# A minibinder against a PHLPP-like RA domain-containing protein

The surface covered by this 93-residue minibinder lay mostly near the C-terminal end of the target sequence, where short helices and loops mix hydrophobic and charged side chains. The target was a PHLPP-like RA domain-containing protein from *Cyberlindnera fabianii*, possibly represented by just one domain. All structures and binding effects described here were computed, not measured.

Target sequence: MANMAHSLYSTESFVSSQSSFFDNHDDALSASTASLNTVPPKALFFNPAIPLSYHKHHIRLYSDDNTFSTILKEDELCTVRDVLELLSRKYEMEDVIIILKDELTGHRRVLQNDDKIVKIQNRLFRSMWIDEDLLPTATLRFSHNFKFLIHKF

Starting binder: SEDEGEPDVEIPPEEVKKYLKNVERKIRFFKLKGALSKATIRELERLVAKVRRTGSQKALNRAMRILVKTLKRLREEQGGLIDEEYRAFVRSQ

Predicted structure:
């Protein structure tokens, strides 16, 4: 039951689009070199020397009854477990799970605690042909296509 | 009770322009594929014009929804081949 969400998305959207992005190995800009530069930084929003996986992405979570939503900013290393811990700490929400709902079909599936929630979101957006540089803000425009739901059991 | 969640978050006009470019590229691709009826093309062009004129994010979202529905239909018909064709189209632009 818990693995259903992974297999559905991996067989449909992720196979068609995701392998080319995740197989590229770009050398990251040396963090020590970046930290040794003492000039005031220009306000650069997107830094191409840093892999996209390290940029913060907006994630929007909705309550089941749609009466509450919150926006988180997390990189691609963030897990569902990390999200659940934040919900417990910040909103005192206990005994909750995260459900991914496809708004076009109504299909729902439970995400596993080790799932990388930003990676899942980005795979969905890439499957909708969203450009890479739009991924950090895409949920602010595309929340009507799928939702992450906070479900209390 | 009533939906008391956060209102839709507006994004800066510069981001709206980037999304509009993405939308316009998809419209061009689908027109080349013959995947859009004349009525749908007129609707998409009206929505794009409204976004360009007013920055309407509602019109942008509606256009994007139409395009996602079109993509899903083509995938049911052609499988992943449509995605490979789109990637080639983007490279040729």
């Amino acid at each position: 039951m818990a693995n259903m969400a992974h297999s559905l998305y991996s067989t449909e959207s992720f196979v068609s689009s995701q392998s080319s992005f995740f197989d590229n190995h770009d050398d990251a800009l040396s963090a020590s070199t970046a930290s040794l530069n003492t000039v005031p930084p220009k306000a650069l929003f997107f830094n191409p020397a840093i892999p996209l996986s390290y940029h913060k992405h907006h994630i929007r979570l909705y309550s089941d009854d749609n009466t509450f939503s919150t926006i988180l900013k997390e990189d691609e290393l963030c897990t569902v477990r990390d999200v659940l811990e934040l919900l417990s700490r910040k909103y005192e929400m206990e005994d909750v799970i995260i459900i991914l709902k496809d708004e076009l079909t109504g299909h729902r599936r439970v995400l596993q605690n080790d799932d990388k929630i930003v990676k899942i979101q980005n795979r969905l957006f890439r499957s909708m042909w969203i450009d890479e540089d739009l991924l950090p803000t895409a949920t602010l425009r595309f929340s009507h296509n799928f939702k992450f739901l906070i479900h209390k059991f | 009770s009533e939906d008391e969640g956060e209102p839709d978050v507006e994004i800066p006009p510069e981001e709206v322009k980037k999304y509009l470019k993405n939308v316009e590229r998809k419209i061009r691709f689908f027109k080349l594929k013959g995947a859009l009826s004349k009525a749908t093309i007129r609707e998409l062009e009206r929505l794009v014009a409204k976004v360009r004129r007013t920055g309407s994010q509602k019109a942008l979202n509606r256009a994007m929804r139409i395009l996602v529905k079109t993509l899903k239909r083509l995938r049911e018909e052609q499988g992943g081949l449509i995605d490979e064709e789109y990637r080639a189209f983007v490279r040729s632009q």

Binder helices 1, 3 and 4 surrounded the target's Trp129. Helix 1 also ran past target Asp131, Leu134 and Thr137, while helix 3 and the binder's N-terminal tail reached Arg141. Each variant was built on and compared with the working design, the best one up to that point. All replacements were in the binder.

## The target's tryptophan and the binder's tail

The first variant, K26W/Q57E/D83I, was predicted to be severely damaging. Binder Lys26 had lain against target Trp129 and hydrogen-bonded to the backbone there and at Met128. Binder Asp83 had hydrogen-bonded to Trp129, and Gln57 to Arg141. The variant could not be placed reliably on the target, so its contacts were unknown and no single replacement could be blamed.

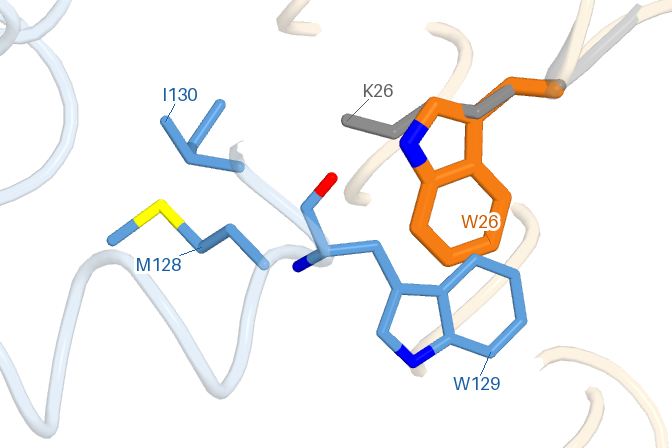
K26W overlaid on the earlier pose near target Met128, Trp129 and Ile130, with the old side chain gray, the new one orange and target residues blue. Here and below, any dashes link polar atoms that lie close in one sampled model; the description keeps to bonds found in a majority of the models.

With E2Y/G5F/Y86M, predicted binding was much weaker. In the binder's tail, position 2 found no lasting partner before or after, and Phe5 only grazed target Phe68 and Ser69, as glycine had. Met86 in helix 4 still met Trp129, although the binder shifted. A flexible chain may be a poor substitute for an aromatic ring there, but these contacts did not establish the cause.

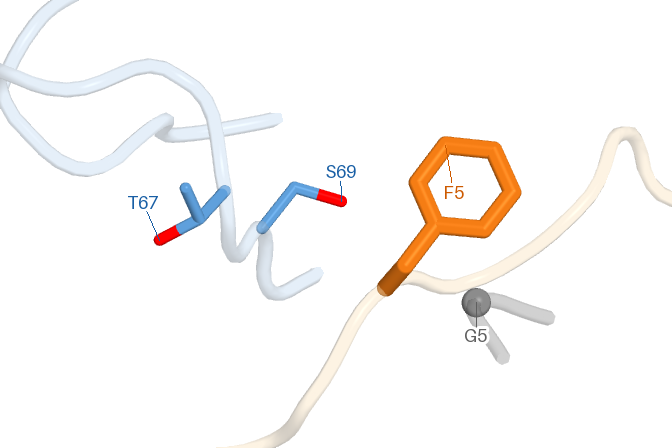
G5F near target Thr67 and Ser69, with the old binder overlaid on the new pose.

## Around the target's Arg141

N61S made the modelled interaction stronger. Asn61, in binder helix 3, had only brushed target Arg141 and His144, whereas serine hydrogen-bonded to the Arg141 backbone. A short hydroxyl-bearing side chain probably suited this close approach to the main chain. As the binder resettled, its Met64 reached target Ile130 and its Arg87 reached Phe21, while Pro7, Val9 and Tyr19 gave up hydrogen bonds involving backbone atoms. Ser61 entered the working design.

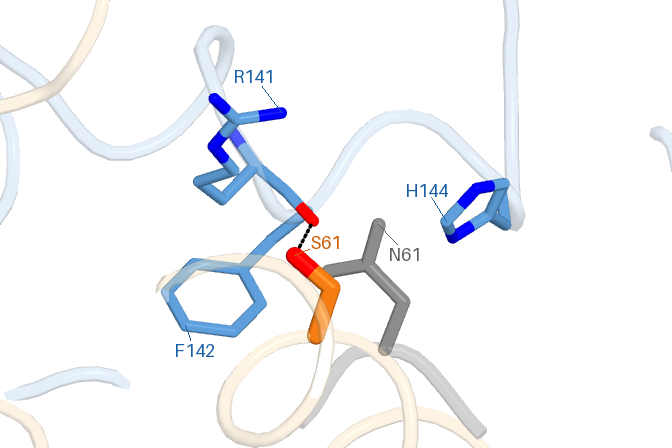
N61S beside target Arg141, Phe142 and His144.

E4F/K18Y/Q57E was predicted to be tolerated, with no clear gain. Binder Phe4 lost the faint tail contacts of glutamate, and Tyr18 in helix 1 left target Leu134 for Pro41 and Lys42. Glu57 turned a hydrogen bond with Arg141 into a salt bridge. Binder Glu15 also paired with that arginine but released Thr137. Gains and losses may have cancelled, and none of the replacements was kept.

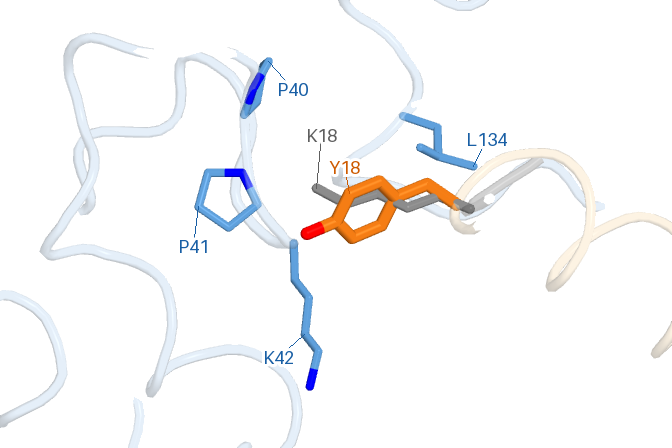
K18Y with target Pro40, Pro41, Lys42 and Leu134, the old binder overlaid on the new pose.

Predicted binding stayed about the same after E2D. Binder Glu2 had skimmed target Phe68, and the shorter aspartate held no persistent contact. The link between binder Arg87 and target Phe21 also disappeared, suggesting that it contributed little. Glu2 remained.

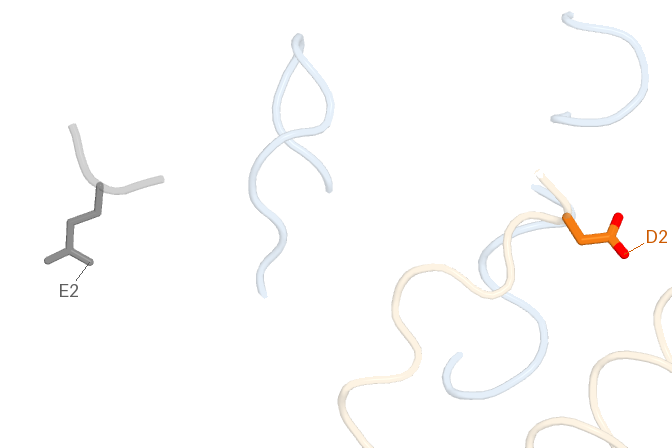
E2D, with the old binder overlaid on the new pose and no target residue close enough to draw.

## Binder helix 1 and the target's aspartates

The replacement N22M was predicted to be advantageous. Binder Asn22 had hydrogen-bonded to target Asp131 and the Trp129 backbone. Methionine instead settled against Ile130, Asp131 and Leu134, and nearby binder Lys18 gained a salt bridge to Asp133. Covering this partly hydrophobic patch with a flexible, nonpolar chain apparently outweighed the lost hydrogen bonds and a few contacts shed elsewhere. Met22 joined Ser61 in the working design.

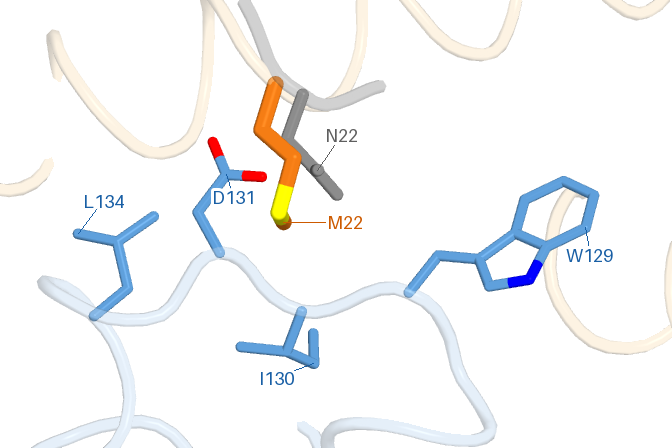
N22M among target Trp129, Ile130, Asp131 and Leu134.

K18R left the modelled interaction essentially unchanged. Arginine preserved the salt bridge to target Asp133 but lacked lysine's contact with Leu134. Either positive side chain seemed adequate, and Lys18 stayed.

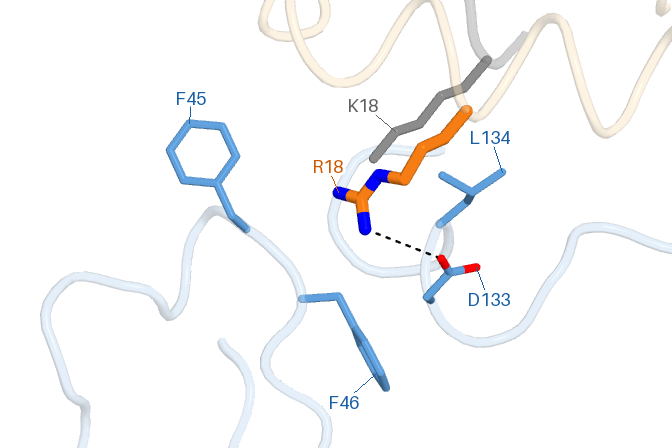
K18R with target Phe45, Phe46, Asp133 and Leu134.

## Binder helices 3 and 4 and the tail

For E84L, the predicted effect was neutral. Neither glutamate nor leucine at this helix 4 position engaged the target consistently, so the added hydrophobic surface had no evident partner. It was not adopted.

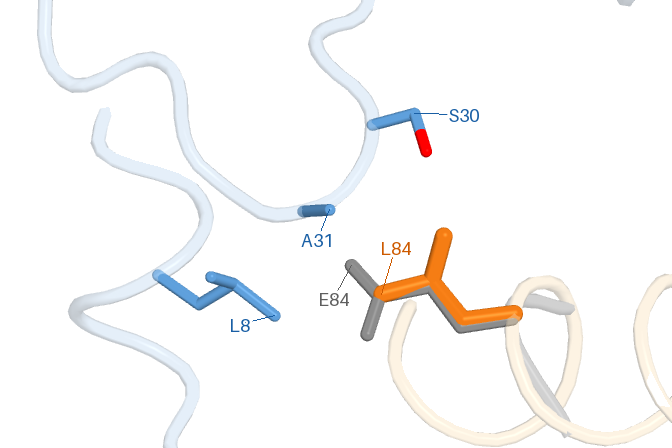
E84L with target Leu8, Ser30 and Ala31, the old binder overlaid on the new pose.

D3I was likewise predicted to be tolerated. Where aspartate had no regular partner, isoleucine rested against target Thr67, Phe68 and Ser69. Binder Glu4 gained a main-chain hydrogen bond to Ser69, and Glu6 and Asp8 formed salt bridges to target Lys90 and Arg60, while the Lys18 bridge to Asp133 was lost. The extra tail contacts brought no net benefit, perhaps because ordering a flexible segment has a cost. Asp3 was retained.

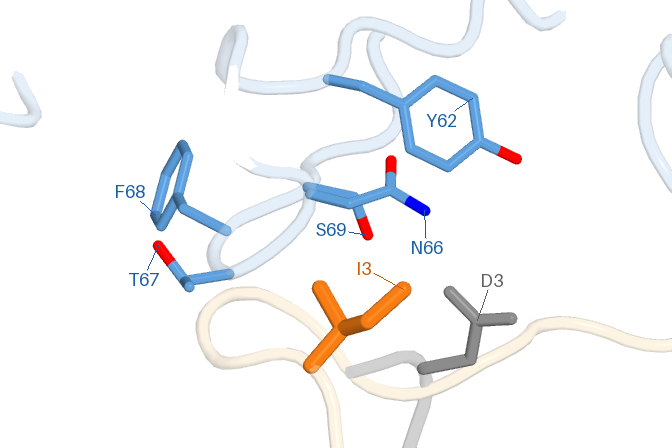
D3I beside target Tyr62, Asn66, Thr67, Phe68 and Ser69, with the old binder overlaid on the new pose.

Y86F made predicted binding far weaker. Binder Tyr86 had leaned on target Trp129, and removing only its hydroxyl left the model without a dependable binding arrangement. No hydrogen bond from that hydroxyl to the target had been evident, so the contacts did not explain the loss. The hydroxyl might support the binder's own structure. Tyr86 stayed.

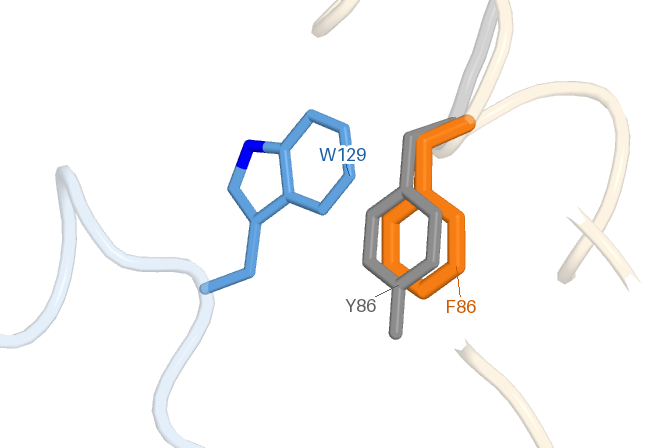
Y86F overlaid on the earlier pose beside target Trp129.

After S61T, the modelled interaction was neither stronger nor weaker. Threonine kept the hydrogen bond to the backbone of target Arg141 and also bonded to its side chain. A small hydroxyl-bearing residue appeared sufficient here, and serine was kept.

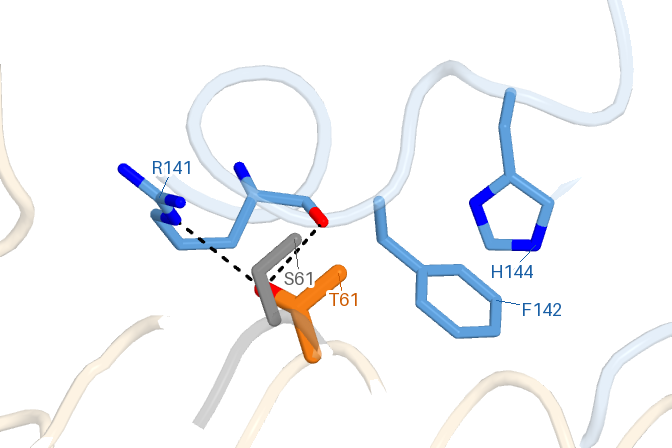
S61T beside target Arg141, Phe142 and His144.

The charge reversal E2R had little effect on predicted binding. Arginine made only glancing contact with target Thr67 and Phe68, while binder Glu6 came to lie against Thr70 and Ile71. As with aspartate, the binder's tip seemed indifferent to the change, which was not carried forward.

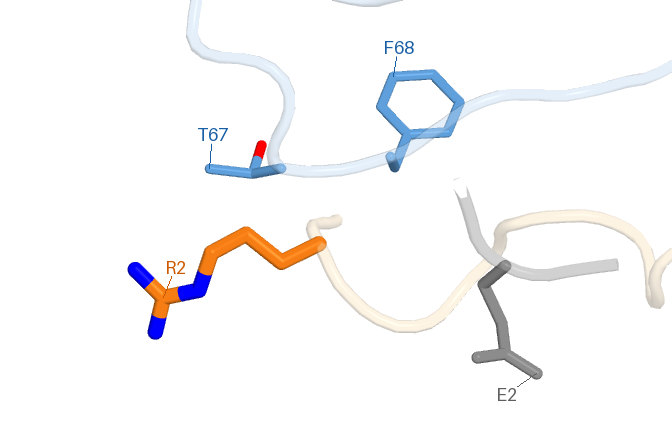
E2R near target Thr67 and Phe68, with the old binder overlaid on the new pose.

## The patch around the target's Leu134

Y19F was predicted to be damaging. Tyr19, in binder helix 1, had hydrogen-bonded to target Thr137 and the backbones of Leu134 and Ala138. Phenylalanine kept the ring against Leu134 and Phe142 and also touched Ala138, but could form none of those bonds. The hydroxyl probably helped seat the helix in this arrangement, and tyrosine was retained.

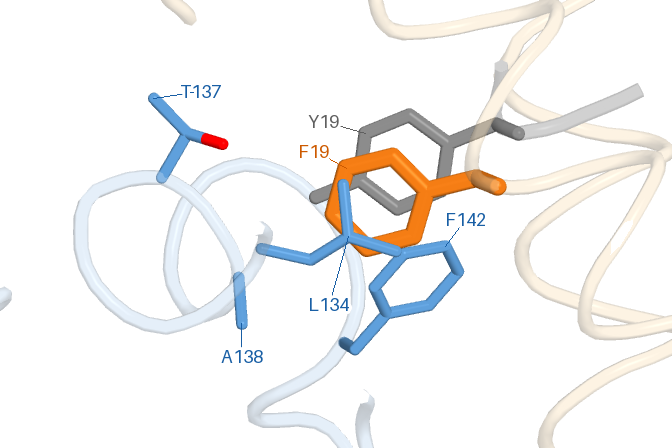
Y19F among target Leu134, Thr137, Ala138 and Phe142.

The modelled interaction got much weaker with M22E. Glutamate hydrogen-bonded to the backbone of target Asp131, but it brought a negative charge close to that acidic side chain and lost methionine's contact with Ile130. Binder Glu10 also released Arg141, and Lys26 lost its bond to the Met128 backbone. Repulsion and poorer hydrophobic coverage were the likely causes, so Met22 remained.

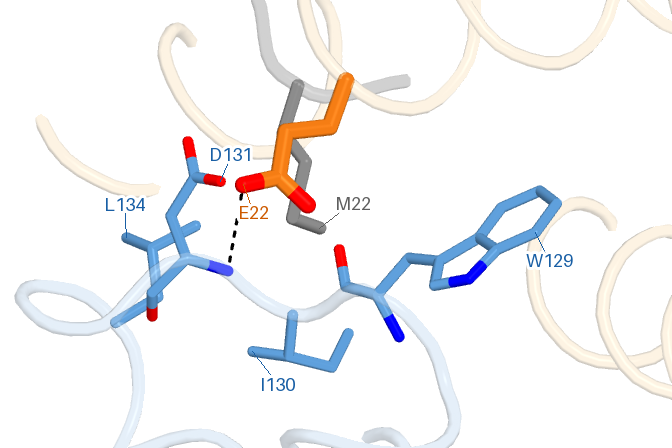
M22E among target Trp129, Ile130, Asp131 and Leu134.

M22Y/L71Y/Y86F was predicted to be heavily damaging. It put bulky rings in place of binder Met22, which had covered target Ile130 and Leu134, and Leu71, which had touched Met128 and Trp129. No trustworthy complex emerged. Because Y86F alone had had a similar effect, the variant revealed little about either new tyrosine.

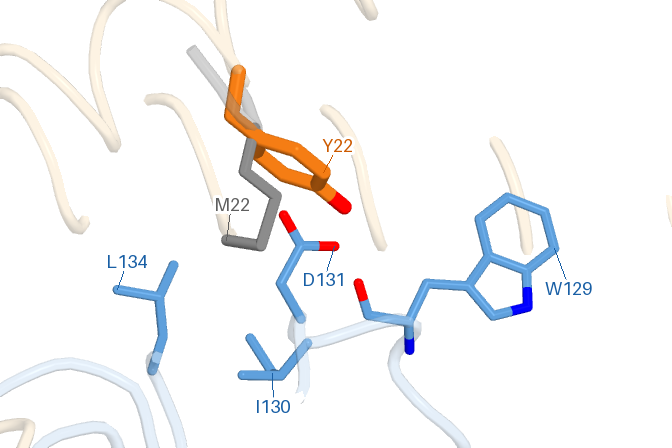
M22Y overlaid on the earlier pose near target Trp129, Ile130, Asp131 and Leu134.

## From the target's Arg141 to its Met128

Predicted binding held roughly steady with E10M. Glu10, in the binder's tail, had formed a salt bridge with target Arg141, whereas methionine merely brushed Leu140. That ion pair seemed dispensable, but the replacement offered no gain and was left out.

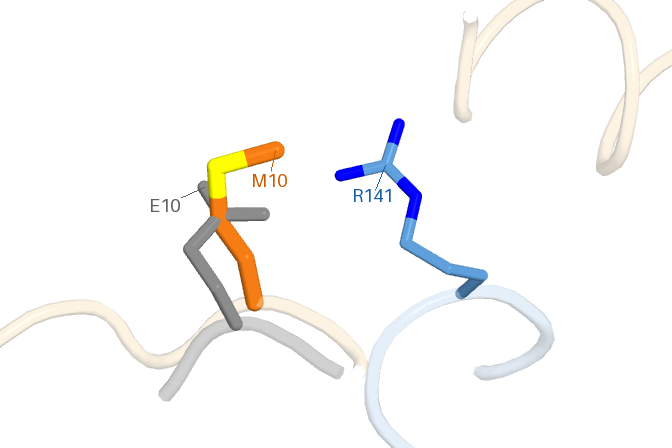
E10M near target Arg141.

With K26M/L60V/K72Y, predicted binding was stronger. Binder Met26 stayed against target Trp129 without lysine's hydrogen bonds to the backbone. In helix 3, Val60 lost leucine's contact with Phe142 and only grazed Arg141, while Tyr72 left Leu104 and lightly touched Met128 and Asn145.

The binder also shifted. Its Glu15 took over from Glu10 in pairing with target Arg141, and its Tyr19 moved against that arginine, giving up hydrogen bonds to Thr137 and the Leu134 backbone. Those bonds were thus not needed in every arrangement. A better overall fit may explain the gain, but no individual replacement could be credited. All three were kept.

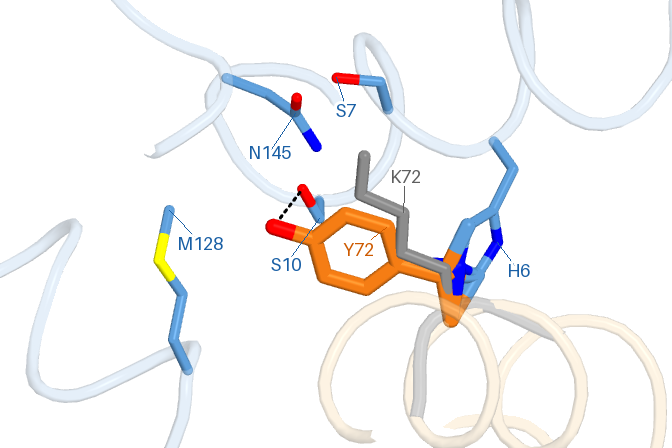
K72Y with target His6, Ser7, Ser10, Met128 and Asn145, the old binder overlaid on the new pose.

## The whole interface

The best design overall carried N22M/K26M/L60V/N61S/K72Y. Its interface was modelled with confidence, and its predicted binding was much stronger than that of the starting binder.

Final binder: SEDEGEPDVEIPPEEVKKYLKMVERMIRFFKLKGALSKATIRELERLVAKVRRTGSQKAVSRAMRILVKTLYRLREEQGGLIDEEYRAFVRSQ

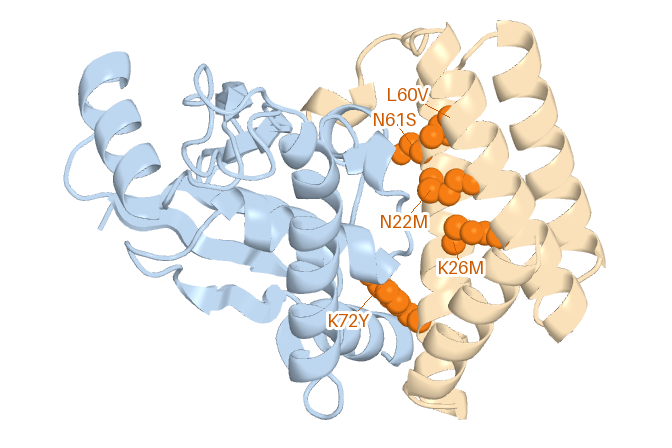
The final complex, with the target pale blue, the binder pale orange and the side chains that differ from the start as orange spheres.

The predictions favored a largely hydrophobic enclosure for target Trp129, built from binder Met26, Phe29, Phe30, Leu71, Ile82 and Tyr86, with Asp83 supplying a hydrogen bond. Along helix 1, they favored a flexible nonpolar residue at 22 over target Ile130 and Leu134, tyrosine at 19, and positive residues at 18 and 25 near the target's aspartates. Around target Arg141, the preferred design had serine at 61, where threonine also served, along with acidic Glu15 and polar Gln57.

The changes to avoid, according to these predictions, were a negative charge at binder position 22 and removal of the tyrosine hydroxyl at 19 or, especially, 86. Replacements in the tail or at position 84 offered no predicted advantage, even when they added contacts.